# A nanobody interface on a Streptomyces SCP2 domain

The surface that the nanobody covers on its target, an SCP2 domain-containing protein from an unclassified Streptomyces, runs from a helix through a short loop and a strand into another helical segment. All structures and binding effects described here are computed, and none has been measured.

The target sequence is MRLLSEEWLAERLRLGSALPVVPGATAVVQHEVHGDAGPARYFDDIREGRLTDSRLGVHPTPHAVIRYQRSVELAMLCGEIDAVSGVISGRITVEGDLNRLLPLVSVLQTPAAIEVLRQLNAVTSD

The starting nanobody is QVQLVESGGGLVQAGGSLRLSCGASGTIDFVLQMGWYRQASGKQRELVASILDDGTTYYADSVKGRFTISRDNAKNTVYLQMNSLKPEDTAVYYCKASIVISGYLRRYWGQGTQVTVSS

Numbering is sequential along each chain and follows no antibody scheme. At the outset, binder residues Gln33, Leu47, Ser50, Leu52 and Tyr58 gather around target Val87 to Ser89, while the binder's CDR3 loop follows target Thr93 to Leu98. Each mutant is made from, and compared with, the best design so far, called the template.

## Around target Leu98 and Glu95

Changing binder valine 100 to isoleucine, in CDR3, is predicted to weaken engagement with the target sharply. Val100 rests against target Leu98, whereas the mutant cannot be placed reliably on the target. Isoleucine is only one carbon larger, so space here may be limited.

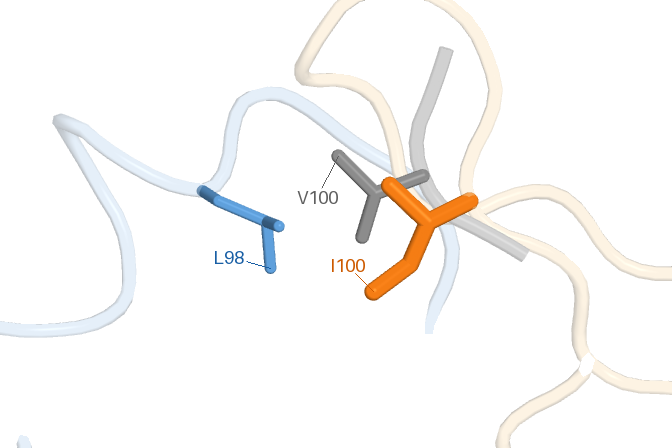
Binder valine 100 (gray, the old side chain) to isoleucine (orange, the new one), beside target Leu98 (blue). These views use one predicted model apiece and draw its polar contacts as dashes; the text goes by what most predictions agree on, which may be fewer bonds.

For binder phenylalanine 30 to threonine, in CDR1, the direction of predicted binding is steeply downward. Phe30 only grazes target Leu98, yet the mutant has no dependable bound arrangement. So light a contact does not explain the loss, although the ring might help to shape the binder's own loops.

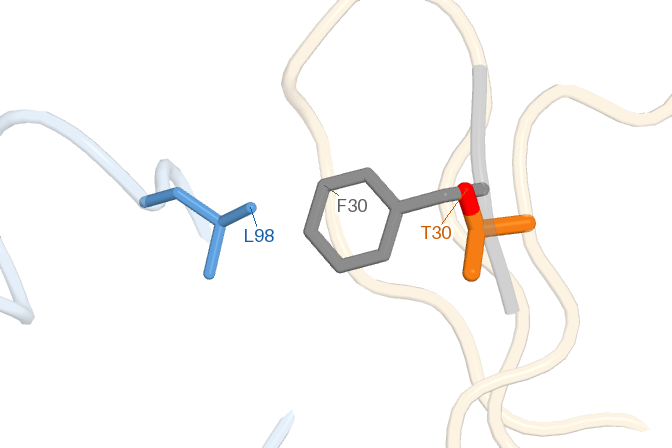
Binder phenylalanine 30 to threonine, with target Leu98.

With binder arginine 106 to tyrosine, in CDR3, the modelled hold on the target loosens greatly. Arg106 makes only marginal contact with target Glu95, and the mutant's position on the target is uncertain. Opposite charges attract even without close contact, so a neutral ring may give up a useful pull toward the glutamate. The starting design remains the template.

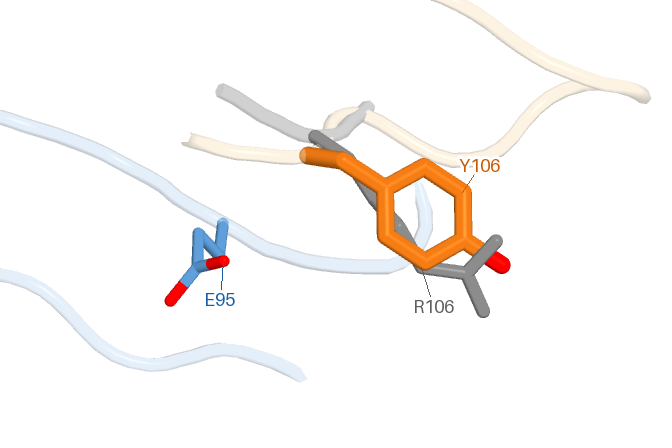
Binder arginine 106 to tyrosine, with target Glu95.

## The target helix and the ends of the strand

Changing binder glutamine 33 to leucine, in CDR1, is predicted to strengthen engagement. Gln33 hydrogen-bonds to the backbone of target Val87 and Ile88, whereas Leu33 lies against Ile88. Both target residues are hydrophobic, and covering this patch with a nonpolar side chain plausibly repays the lost hydrogen bonds. The mutant becomes the template.

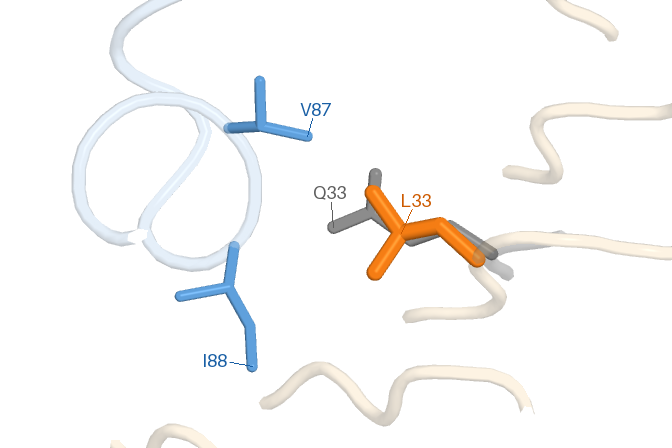
Binder glutamine 33 to leucine, with target Val87 and Ile88.

For binder glycine 103 to lysine, in CDR3, predicted binding moves downward. Both residues form a main-chain hydrogen bond with target Leu98, and the mutant even gains a salt bridge between binder Arg107 and target Glu95. The contacts therefore do not account for the decline. One possibility is that the loop prefers a backbone shape that glycine adopts more easily. Gly103 is kept.

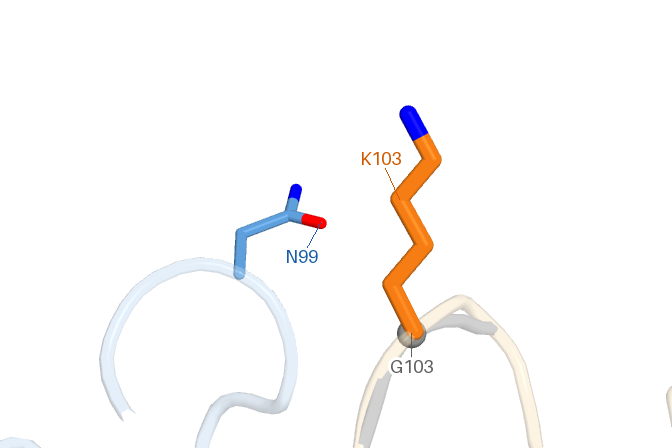
Binder glycine 103 to lysine, with target Asn99.

With binder lysine 96 to tyrosine, at the base of CDR3, the computed hold tightens. Lys96 just brushes target Thr93, and Tyr96 has no persistent contact with the target, so no new interaction explains the gain. The benefit may be indirect, through removal of a charge near the interface or better support for the loop. Tyr96 joins Leu33 in the template.

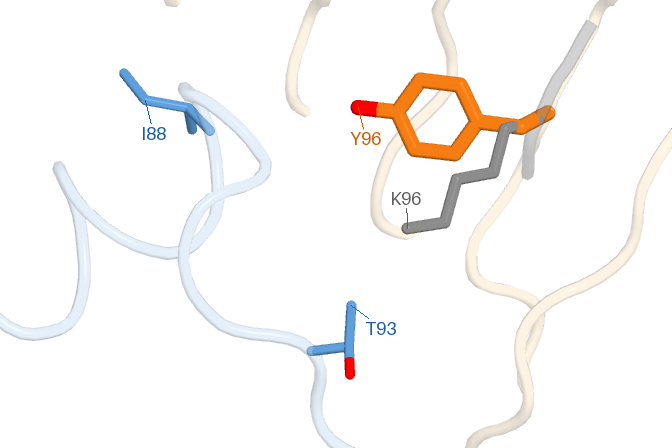
Binder lysine 96 to tyrosine, with target Ile88 and Thr93.

When binder tyrosine 58 is changed to arginine, in CDR2, engagement is expected to fade severely. Tyr58 covers target Ile88 and Ser89, while the mutant yields no trustworthy complex. A flexible, charged side chain is probably a poor substitute for a broad ring against the isoleucine.

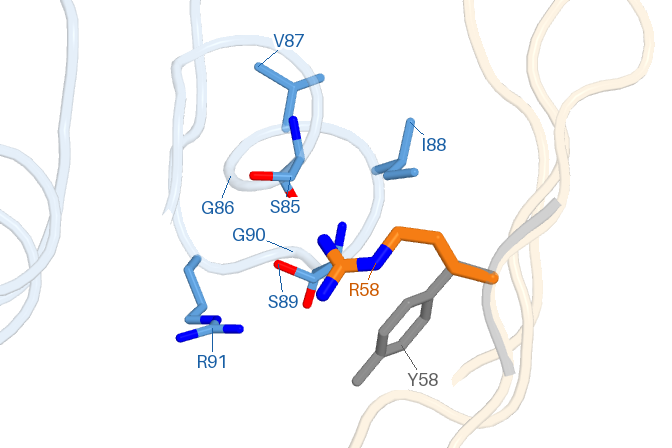
Binder tyrosine 58 to arginine, overlaid on the template's pose, with target Ser85 to Arg91.

## Along the target strand and back to Ile88

For binder leucine 33 to valine together with tyrosine 104 to arginine, predicted binding falls steeply. In the template, Leu33 meets target Ile88, and Tyr104 of CDR3 lies over target Gly96 and Asp97. The mutant has no reliable placement. Arginine might seem a natural partner for the aspartate, but this pair cannot show what either change does alone.

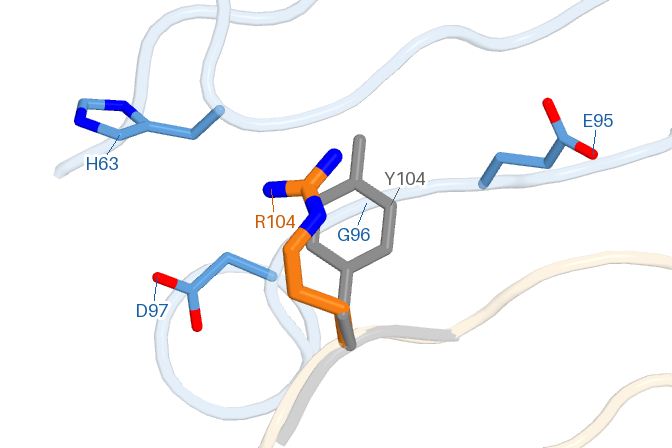
Binder tyrosine 104 to arginine, with target His63, Glu95, Gly96 and Asp97.

With binder tyrosine 104 to tryptophan, the modelled hold is essentially unchanged. Tryptophan covers target Gly96 and Asp97 just as tyrosine does. Glycine leaves the target backbone accessible, and either flat ring appears able to lie on it. The larger ring brings no clear advantage, so the template keeps Tyr104.

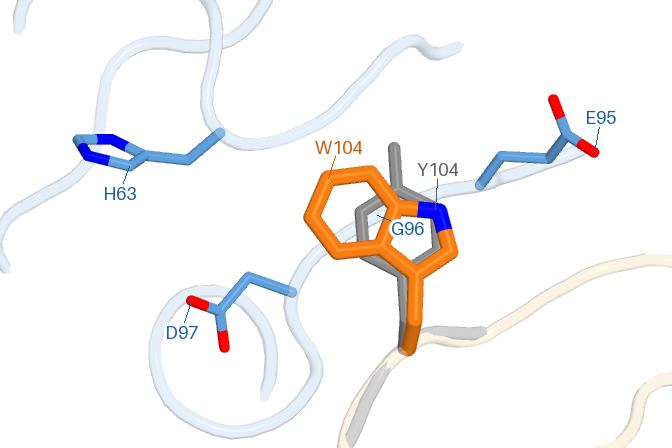
Binder tyrosine 104 to tryptophan, with target His63, Glu95, Gly96 and Asp97.

Changing binder tyrosine 104 to leucine and leucine 105 to isoleucine is predicted to weaken engagement greatly. Leu104 still reaches target Asp97 but loses the tyrosine's contact with Gly96. Ile105 preserves the main-chain hydrogen bond to target Gly96, but its packing shifts from target Val94 to Leu98. Loss of the ring, branching next to the backbone, or both may spoil the fit along the strand, and neither change is kept.

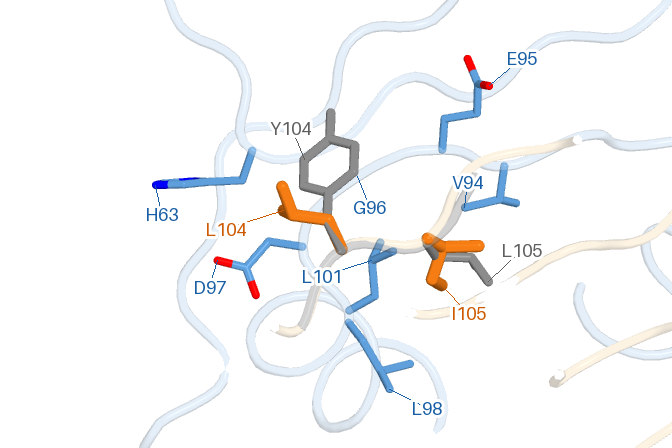
Binder tyrosine 104 to leucine and leucine 105 to isoleucine, with target His63, Val94 to Leu98, and Leu101.

For binder leucine 33 to valine alone, the computed direction is sharply downward. Leu33 sits against target Ile88, whereas Val33 only skims Val87, which suggests that the shorter side chain cannot span the gap to the helix. This change could suffice to explain the loss in the earlier double mutant, leaving the effect of arginine at binder position 104 unresolved.

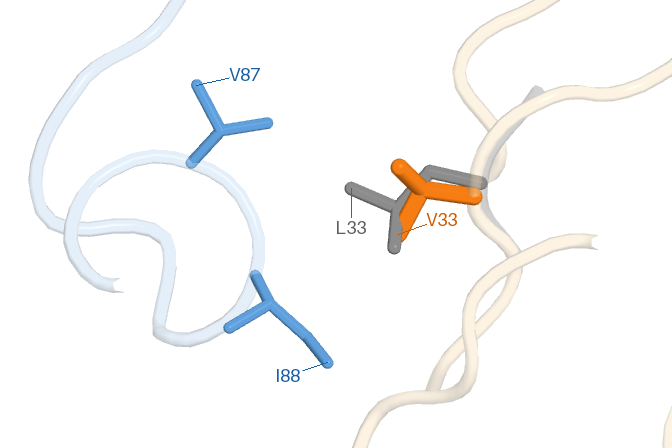
Binder leucine 33 to valine, with target Val87 and Ile88.

## CDR2 and the far end of CDR3

With binder serine 50 to aspartate and tyrosine 58 to leucine, both in CDR2, the predicted hold loosens drastically. Ser50 hydrogen-bonds to the backbone of target Ile88, and Tyr58 lies across Ile88 and Ser89, but the mutant's binding geometry is unresolved. Aspartate normally cannot donate a hydrogen bond as serine can, and leucine offers less surface than the ring. Either difference could contribute.

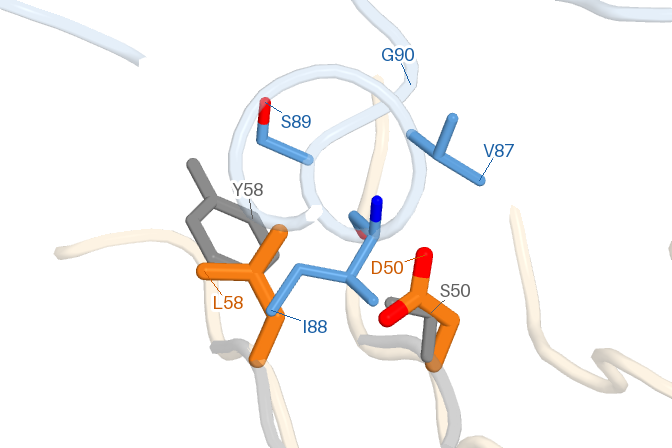
Binder serine 50 to aspartate and tyrosine 58 to leucine, overlaid on the template's pose, with target Val87 to Gly90.

When binder leucine 52 is changed to isoleucine, also in CDR2, engagement is expected to weaken. Both isomers contact target Ile88, so the loss is not explained by a missing partner. It may reflect a poorer fit when the branch moves closer to the backbone. The template retains Leu52.

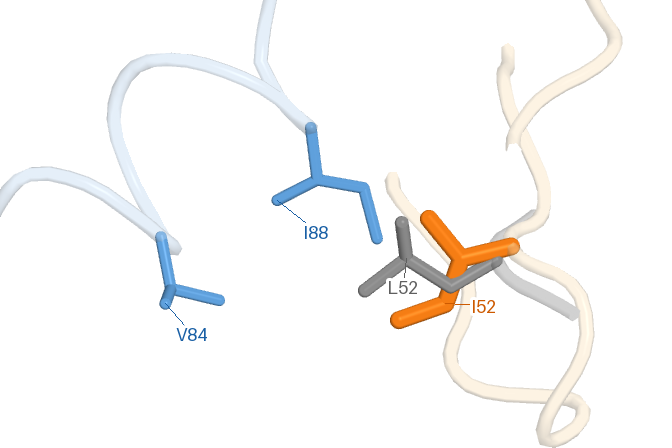
Binder leucine 52 to isoleucine, with target Val84 and Ile88.

For binder aspartate 53 to tyrosine in CDR2, combined with arginine 107 to aspartate in CDR3, predicted binding moves upward. Position 53 has no lasting target contact before or after. Arg107 rests on target Thr93, whereas Asp107 only grazes Thr93 and Val94. The new interactions arise nearby: binder Arg106 forms a salt bridge with target Glu95, and binder Tyr104 leaves target Asp97 to lie against Glu95 and hydrogen-bond to it.

In the starting design, binder Arg107 lies close to target Arg67, so reversing its charge may suit the local electrostatics and let CDR3 settle around the glutamate. Neither change is tested alone, however, and the gain belongs to the pair. Both enter the template.

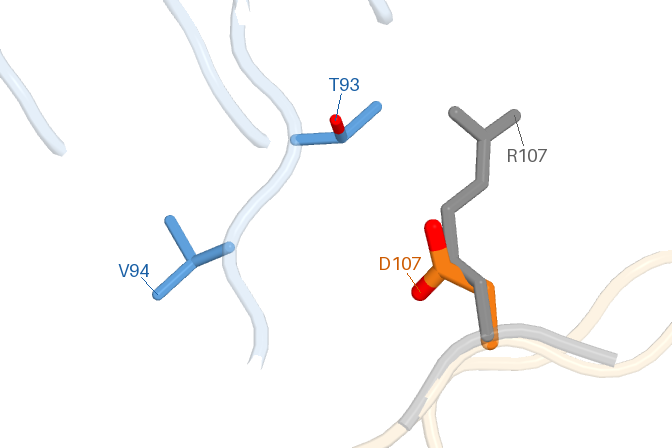
Binder arginine 107 to aspartate, with target Thr93 and Val94.

## CDR1 and CDR2 against the target helices

With binder phenylalanine 30 to aspartate and tyrosine 58 to asparagine, the modelled hold slackens greatly. In this template Phe30 rests on target Leu98, a contact that Asp30 does not maintain. Asn58 keeps target Ser89 but loses Ile88. Elsewhere, binder Tyr37 gains a hydrogen bond to the backbone of target Gly90, while binder Tyr104 regains target Asp97 and loses its hydrogen bond to Glu95. The new contacts apparently cannot make up for uncovering two hydrophobic residues, although the share of each change is unknown.

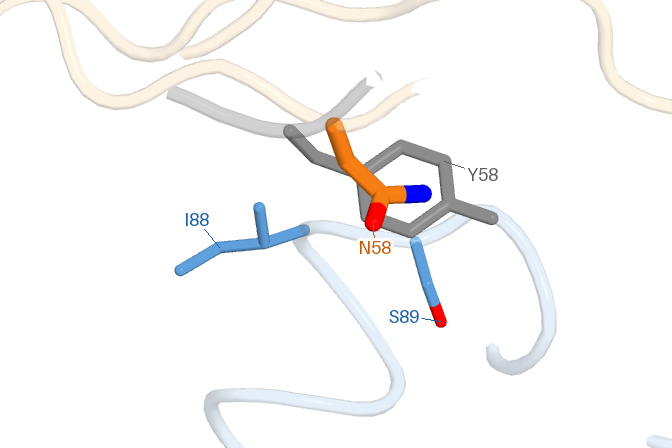
Binder tyrosine 58 to asparagine, with target Ile88 and Ser89.

Changing binder leucine 33 to tyrosine is predicted to diminish engagement sharply. Leu33 now contacts both target Val87 and Ile88. Tyr33 lies against Val87 and hydrogen-bonds to its backbone but gives up Ile88. Added packing of binder Tyr104 against target Asp97 and binder Arg106 against target Glu95 does not compensate. Of glutamine, leucine, valine and tyrosine at this position, only leucine packs against Ile88, which probably explains why it fares best.

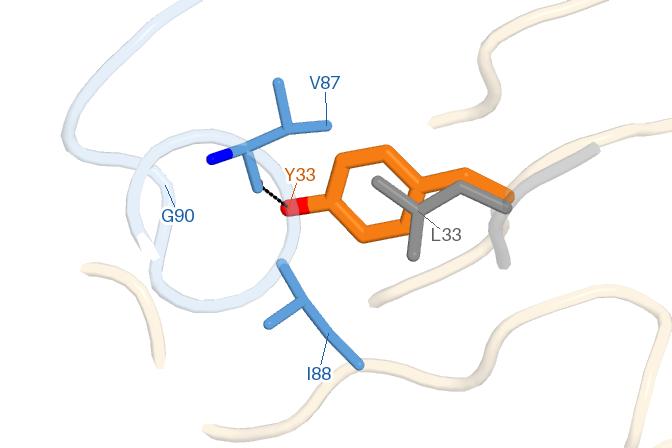
Binder leucine 33 to tyrosine, with target Val87, Ile88 and Gly90.

## The interface as a whole

The best design carries four changes: glutamine 33 to leucine, aspartate 53 to tyrosine, lysine 96 to tyrosine and arginine 107 to aspartate. Its predicted binding is far better than that of the starting nanobody, and its interface is modelled with confidence.

Its sequence is QVQLVESGGGLVQAGGSLRLSCGASGTIDFVLLMGWYRQASGKQRELVASILYDGTTYYADSVKGRFTISRDNAKNTVYLQMNSLKPEDTAVYYCYASIVISGYLRDYWGQGTQVTVSS

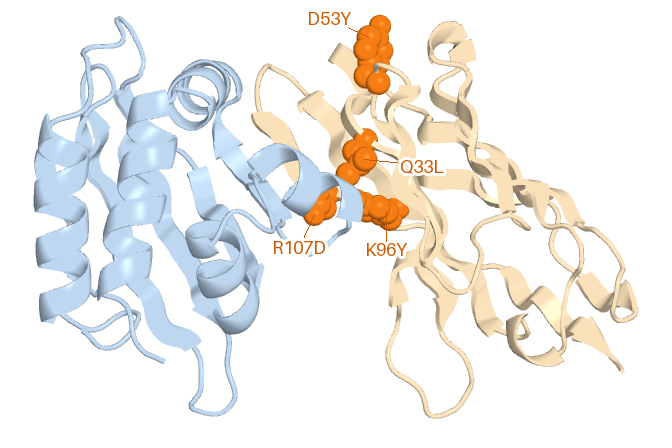
The final complex, with the target in pale blue, the binder in pale orange and the side chains that differ from the start as orange spheres.

The predictions favor a binder that closely surrounds target Ile88. On the binder, this calls for leucine at positions 33 and 52, a tyrosine ring at 58 and probably a small hydrogen-bonding residue such as serine at 50. Binder Thr56 also meets Ile88, and framework Leu47 lies against target Ser89. A second hydrophobic contact, at target Leu98, is best served among the residues tried by binder Phe30 and Val100.

Along the strand, the favored CDR3 keeps Gly103 and Leu105, whose main chains bond to target Leu98 and Gly96 respectively. It has an aromatic residue at 104, where tyrosine and tryptophan fare alike, and arginine at 106 to pair with target Glu95. Binder Tyr96 and the combination of Tyr53 with Asp107 are also favored, despite making little direct contact.

The predictions argue against valine or tyrosine at binder position 33, against replacing the rings at 30 and 58 with polar or charged side chains, and against lysine at 103 or tyrosine at 106. Even isoleucine at 52 or 100 lowers predicted binding, so this surface appears to demand the shape of a side chain as well as its hydrophobicity.